Scientist: The target is a type II toxin-antitoxin system HicB family antitoxin from Selenomonadaceae: MSHRFFSPAIFDPEDIGFSVYIPDTPGCMTQGDTMEEGMHMAQDAIELMLEDKRPDQYPKPSTPEVLEITGRQFVKIIKCNM

The starting antibody Fv, numbered sequentially along each chain, is: VH: QVQLQESGPGLVKPSETLSLTCTVSGFSVTGQFLHWVRQAPGKGLEWLGVIFGSGKTLYNTPFTSRLTISVDTSKNQFSLKLSSVTAADTAVYYCARFQRGTLDHWGQGTLVTVSS VL: EIVLTQSPDFQSVTPKEKVTITCRASQSIKYNLHWYQQKPDQSPKLLIKHANTLESGIPSRFSGSGSGTDFTLTINSLEAEDAATYYCQQSIIMPLTFGQGTKLEIK

Here is the predicted structure of the unmutated complex.
Amino acid sequence: MSHRFFSPAIFDPEDIGFSVYIPDTPGCMTQGDTMEEGMHMAQDAIELMLEDKRPDQYPKPSTPEVLEITGRQFVKIIKCNM
Amino acid sequence: QVQLQESGPGLVKPSETLSLTCTVSGFSVTGQFLHWVRQAPGKGLEWLGVIFGSGKTLYNTPFTSRLTISVDTSKNQFSLKLSSVTAADTAVYYCARFQRGTLDHWGQGTLVTVSS
Amino acid sequence: EIVLTQSPDFQSVTPKEKVTITCRASQSIKYNLHWYQQKPDQSPKLLIKHANTLESGIPSRFSGSGSGTDFTLTINSLEAEDAATYYCQQSIIMPLTFGQGTKLEIK
């Protein structure tokens, strides 16, 4: 493990579980039946999307305060081990 | 009851802009992940893009310069515009709701033919 | 992007037989694989979600299995109404991608 990377993820509650997307990593979207699963799936998706990039190529993570969220959405910070 | 229905002109001339509206009922477009997918005649499904609950959009790479997806919360609608169309854009266009990784509800689809 | 490859492209099948359709992902997508049925002139209909969970209202003769890169849709005791095209779809990353489809026809 040579680099830690933190990224905000937007969680959207559904009838069962959550849809999750990573606004700073385009195309990085996943889901989970629970909060814990959603966070693990988000970590896996981000790590997959960035696995072939150097740390200086990672997208700059937004702070939660600048993200546009609506309705029942909320933000969680995802720790990624790169 | 969740329903989505596409509407718009069925015939568009080459080089013009294809414009479709998806009207939804049974849920609010606010806070939902709403997708557009198309299917050329006799072909498979092609994902076009999504609008997130935040209003942010993501488009499939071939369409980034031509595609606009937007939402009108007052009308409970979202829309698609595809500019500079050619015959290759002839397809049935579907709107769909995303939930837990799946497109669990689809509109009936609307055929758009690009012909001179 | 994640490429999904289905097999076979086409299969002619006899009613009451067991039918197996496969989907292979270019990278591991864990259980983030879903199956759709599309009958002629209709929109796709969700059958199986998260590799193996049957969607509400779908007959129990349909089942899904697999994880990682290799997935299978099984129809036990095929019925005539199951003649359709079947698609797999992954949801681990955008763009969402679909397999090329598998068309089933009744002999």

Colleague: The structures, and every verdict on whether binding rises, falls or holds, are computed rather than measured.

Scientist: Would swapping the starting design for a candidate with heavy L58W and light I93H improve our hit?

Colleague: No, it's a predicted setback. Neither design is placed reliably on the target, so contacts can't tell us why.

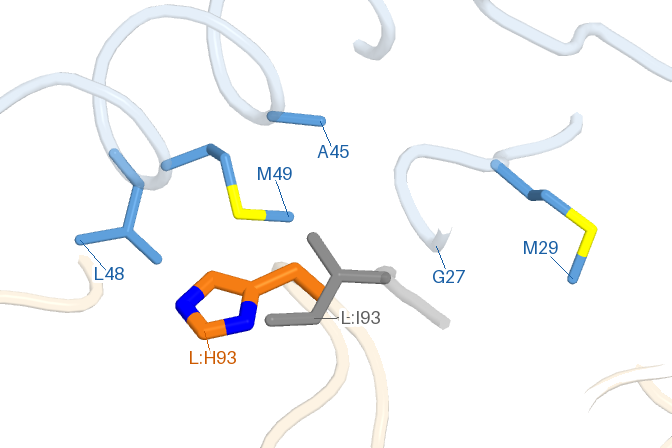
Light I93H, with the old side chain gray, the new one orange, and target residues including A45, L48 and M49 blue. Here and below, any dashes link polar atoms that lie close in one sampled model; the discussion ignores those that don't recur across predictions.

Scientist: What happens to binding if we go with light S91G?

Colleague: It's predicted to improve greatly, and this becomes the current lead. The antibody now has a defined position on the target, although the glycine makes no stable contact. Removing the side chain may let light CDR3 adopt a shape that fits.

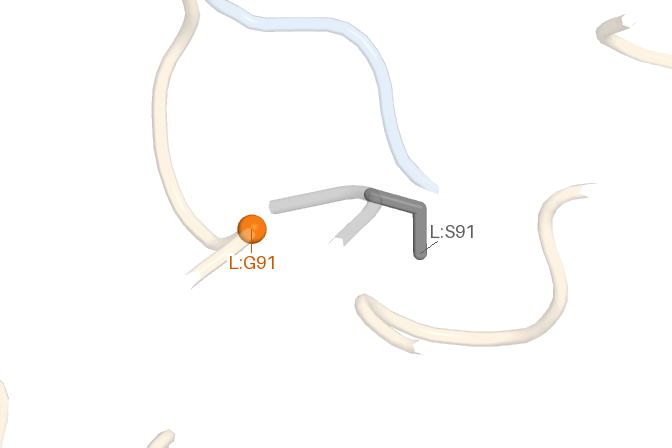
Light S91G, with no target residue near enough to be drawn.

Scientist: Do heavy G31D, light Q27Y and light I92L compromise binding relative to the current lead?

Colleague: Yes, severely in the prediction. Heavy G31 makes a backbone hydrogen bond to target S19, whereas the aspartate sits against target D15, where like charges probably repel. Light Y27 gives up the glutamine's hydrogen bonds to target E51 and the L48 backbone. Light L92 keeps target A45 and L48 and adds D44, but the whole antibody shifts, so blame is hard to divide.

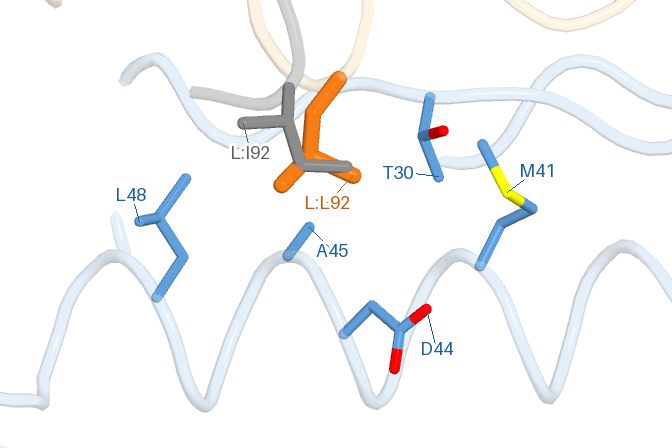
Light I92L beside target D44, A45 and L48.

Scientist: If you tried heavy F52Y, light I29L and light M94Y, what would you anticipate?

Colleague: A decline in predicted binding. Heavy position 52 moves from target D12 and S19 to Y21 and M29. Light Y94 touches target G27 and M29 but lacks the methionine's backbone hydrogen bond to G27, a plausible cost. Light position 29 only grazes target L48 either way.

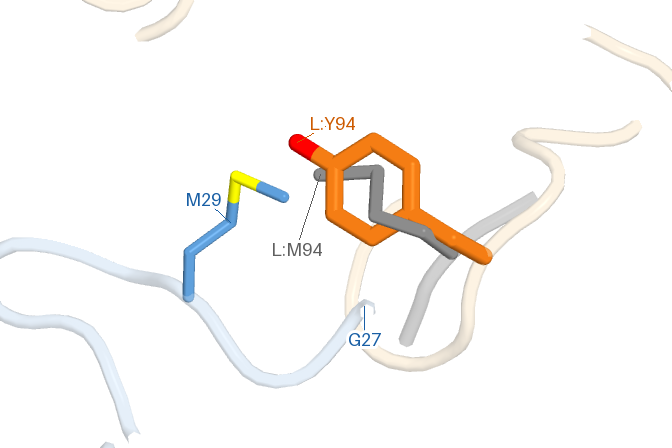
Light M94Y beside target G27 and M29.

Scientist: Would a candidate with heavy F33L and heavy K56I improve on the current lead?

Colleague: Yes, it's a predicted improvement, and both carry forward. Heavy L33 keeps target S19 and M29, trades Q31 for T30, and adds a backbone hydrogen bond to S19. Heavy I56 rests on target Y21 as the lysine does, and a nonpolar side chain may suit that ring better. Neither mutation can take sole credit.

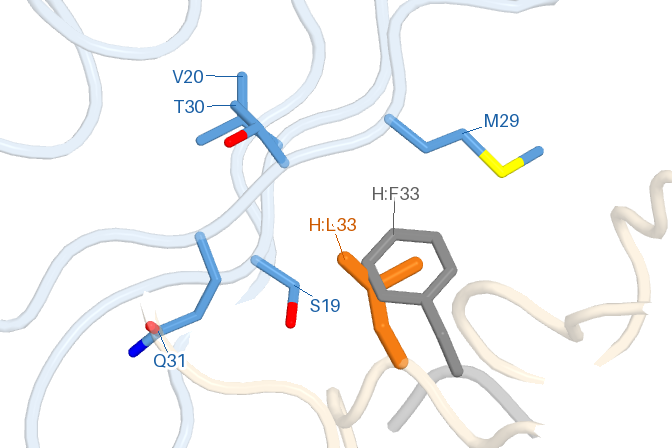
Heavy F33L beside target S19, M29, T30 and Q31.

Scientist: What happens with heavy T30R, F52I and F98S?

Colleague: Predicted binding gets much weaker. Heavy R30 brings a positive charge near target R72. Heavy F52 covers target I10, D12, S19, V20 and Y21, while isoleucine reaches only M29. Heavy S98 loses the ring's contact with target T30 and Q31. Any of these could hurt.

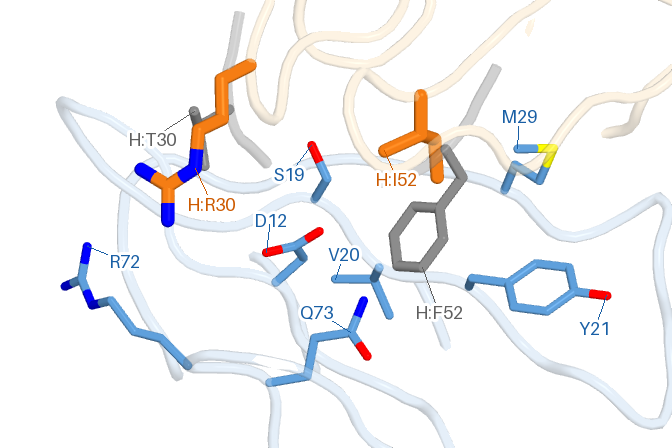
Heavy F52I and T30R with target D12, Y21, M29 and R72.

Scientist: Do heavy L33E and light S28I compromise binding?

Colleague: Yes, the computed loss is large, with no dependable placement. Light S28 only skims target L48, so I suspect the glutamate more: it puts a charge where heavy L33 lies against target S19, M29 and T30.

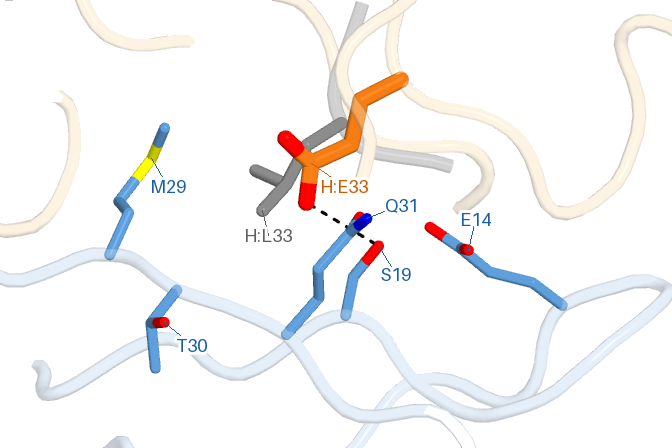
Heavy L33E with target E14, S19, M29 and T30.

Scientist: What would you expect from heavy L58I with heavy F98S?

Colleague: A steep predicted decline. Heavy position 58 touches target M29 either way. Heavy S98 makes a backbone hydrogen bond to target Q31 but loses the ring's packing, and heavy G31 and L33 lose their bonds to target S19. F98S recurs in a large loss, making it the likelier cause.

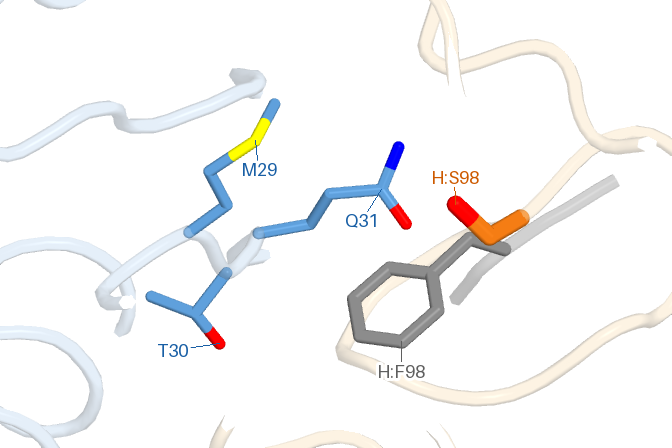
Heavy F98S with target M29, T30 and Q31.

Scientist: Would switching to heavy L33F, light I29V and light I92L improve our hit?

Colleague: Yes, modelled binding improves, and this becomes the current lead. Heavy F33 regains target Q31 while giving up the bond to S19. Light V29 leaves target L48, and light L92 keeps the isoleucine's partners. The benefit may be indirect: heavy R100 gains a salt bridge to target E14 and hydrogen bonds to Q31 and the I16 backbone.

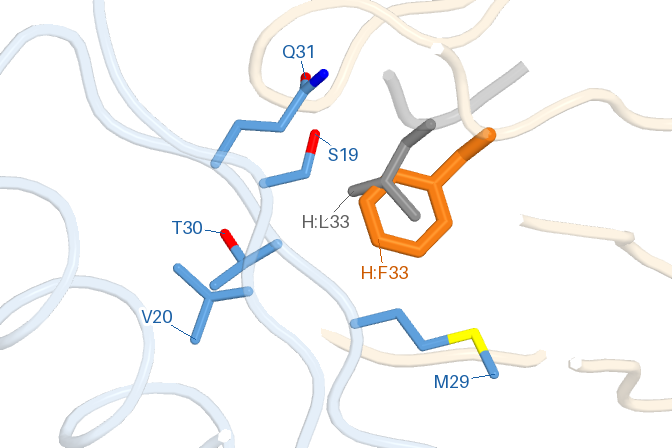
Heavy L33F beside target S19, M29 and Q31.

Scientist: What happens if we go with light L92I and I93Y?

Colleague: Binding is predicted to weaken sharply. Light position 92 keeps its contacts. Light I93 fits against the target helix at A45, L48 and M49, and the tyrosine loses A45, perhaps because it is too bulky. Heavy F33 also loses its packing with target Q31, and heavy R100 a hydrogen bond to it.

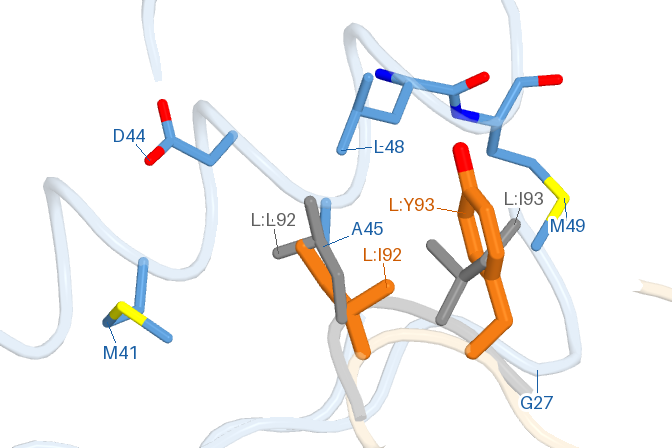
Light L92I and I93Y with target D44, A45, L48 and M49.

Scientist: Does pairing heavy F98L with light L92I compromise binding?

Colleague: Yes, by a wide predicted margin. Light I92 still meets target D44, A45 and L48, but heavy L98 hardly reaches target Q31, where the phenylalanine rests. That suggests hydrophobicity alone can't replace the ring, though the mutations aren't separated.

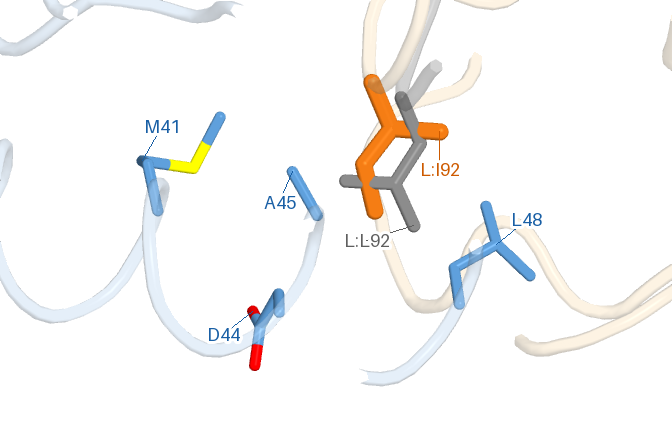
Light L92I beside target M41, D44, A45 and L48.

Scientist: What outcome would you anticipate for heavy Q99T?

Colleague: Essentially no predicted change, so the current lead stays. The glutamine's hydrogen bond to target Q31 gives way to a glancing contact, which suggests that bond is dispensable.

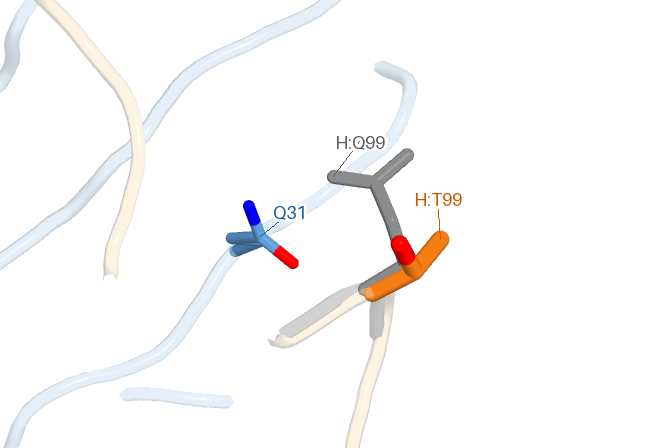
Heavy Q99T beside target Q31.

Scientist: Would heavy F33L, heavy F98L and light L92I make a better candidate?

Colleague: No, that's a major predicted setback, with no trustworthy complex to inspect. Both phenylalanines lie against target Q31 in the current lead, so removing them together may leave that strand poorly covered.

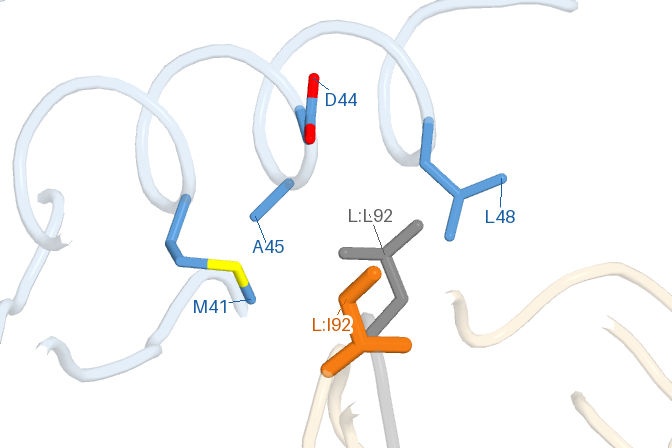
Light L92I with target D44, A45 and L48.

Scientist: What happens to binding with light K30E and M94S?

Colleague: It's computed to get far weaker, and the placement becomes uncertain. Light K30 forms a salt bridge with target D44, which glutamate would probably repel. Light M94 lies over target G27 and M29, and serine is likely too short to do the same.

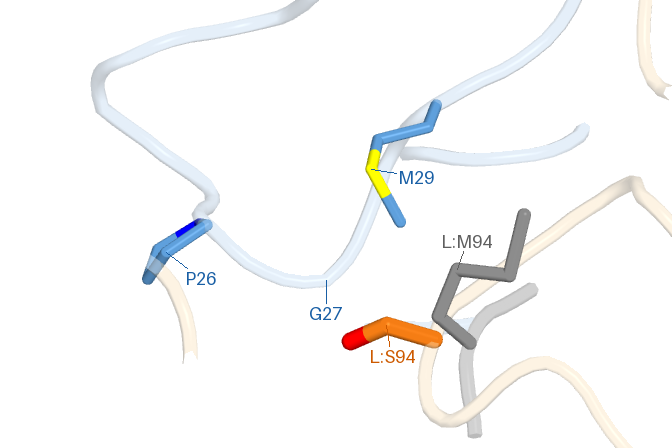
Light M94S with target P26, G27 and M29.

Scientist: Do heavy F52K, T57F and L58T compromise binding?

Colleague: Yes, heavily in the prediction. Heavy K52 gains a salt bridge to target D12 but loses Y21. Heavy position 57 stays marginal, and 58 moves from target P26 to M29. Heavy Q99 and R100 also lose hydrogen bonds to target Q31. The new charge pair apparently can't compensate.

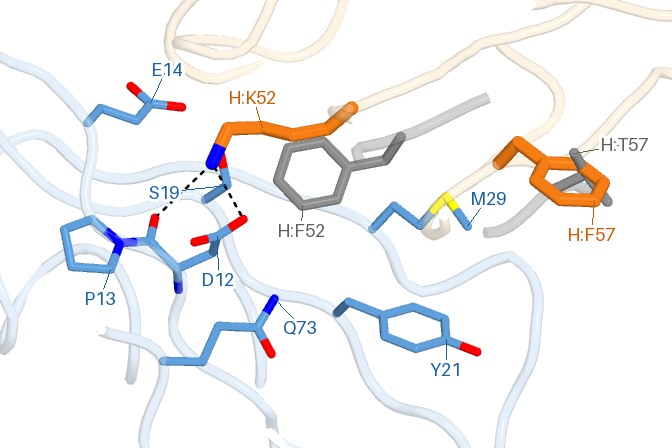
Heavy F52K and T57F with target D12, S19, Y21 and M29.

Scientist: What would you anticipate from light I93Y alone?

Colleague: A large predicted decline, leaving no convincing position on the target. This mutation is therefore damaging even without light L92I. The helix surface at target A45, L48 and M49 seems to suit a compact aliphatic side chain better than a ring.

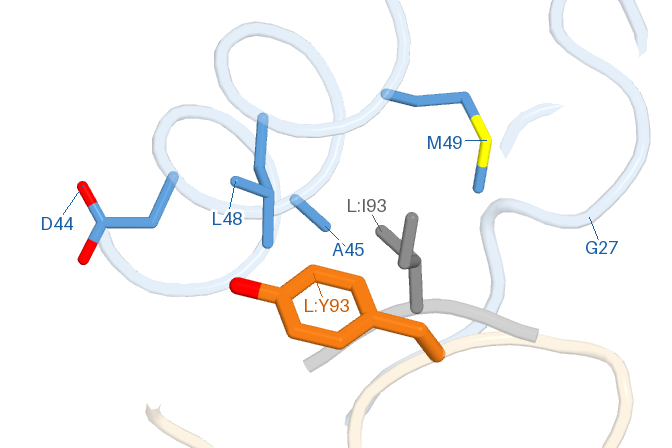
Light I93Y with target A45, L48 and M49.

Scientist: Would swapping in heavy F33V, heavy Q99R and light L92I improve our hit?

Colleague: No, it's a modelled setback. Heavy V33 only brushes target E14 and S19, losing the ring's packing, and light I92 misses target A45. Heavy R99 gains a salt bridge to target D33, but heavy R100 loses its links to target E14 and I16, which may offset that gain.

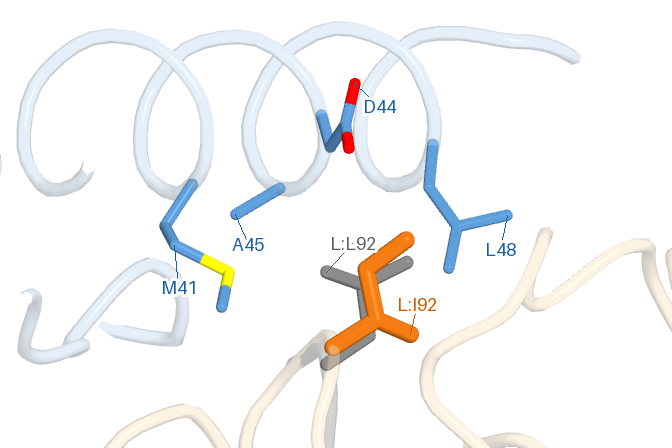
Light L92I alongside target M41, D44, A45 and L48.

Scientist: What happens if we go with heavy F52D?

Colleague: Predicted binding gets weaker. The ring's contacts with target D12, S19 and Y21 are replaced by a negative charge close to D12. Lost packing and repulsion probably both contribute.

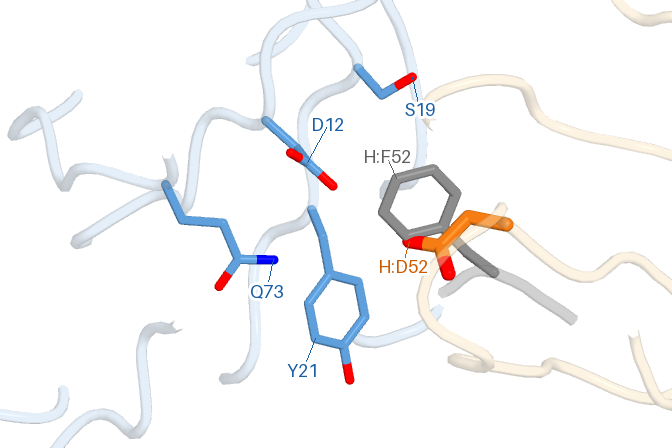
Heavy F52D beside target D12, S19 and Y21.

Scientist: Which candidate ranks highest overall?

Colleague: The one carrying heavy K56I and light I29V, S91G and I92L, with heavy position 33 back at phenylalanine. It is predicted to bind far better than the start, with a confidently modelled interface.

Its sequence is: VH: QVQLQESGPGLVKPSETLSLTCTVSGFSVTGQFLHWVRQAPGKGLEWLGVIFGSGITLYNTPFTSRLTISVDTSKNQFSLKLSSVTAADTAVYYCARFQRGTLDHWGQGTLVTVSS VL: EIVLTQSPDFQSVTPKEKVTITCRASQSVKYNLHWYQQKPDQSPKLLIKHANTLESGIPSRFSGSGSGTDFTLTINSLEAEDAATYYCQQGLIMPLTFGQGTKLEIK

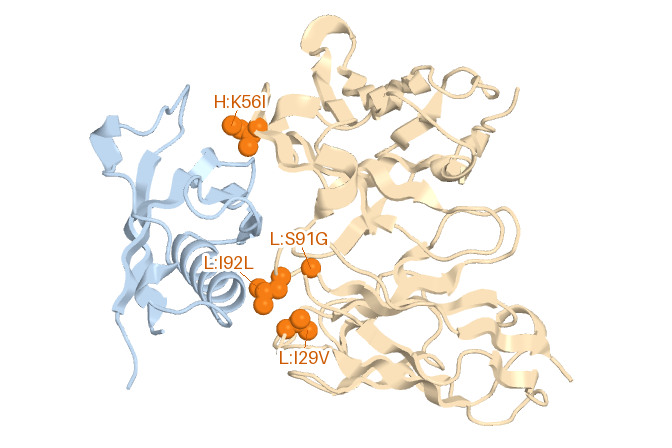
The whole final complex, with the target pale blue, the binder pale orange, and side chains that differ from the start as orange spheres.

Scientist: So what does this target want from a binder?

Colleague: Over the target's strands, the predictions favor phenylalanines at heavy 33, 52 and 98, covering target S19, Y21, M29 and Q31, with nonpolar heavy I56 against Y21. Leucine can serve at heavy 33 in some combinations. Heavy R100 supplies the positive charge for target E14 and D33, while heavy 99 tolerates threonine.

Along the target helix, they favor aliphatic light L92 and I93 against A45 and L48, and positive light K30 beside target D44. Light M94 pairs its backbone with target G27, and glycine at light 91 appears to help indirectly.

They disfavor rings at light 93, smaller side chains at heavy 52 and 98, and like charges near target D12, D15, D44 or R72. Much of that rests on combined mutations, so the firmest predicted preferences are light G91, light I93 and heavy F52.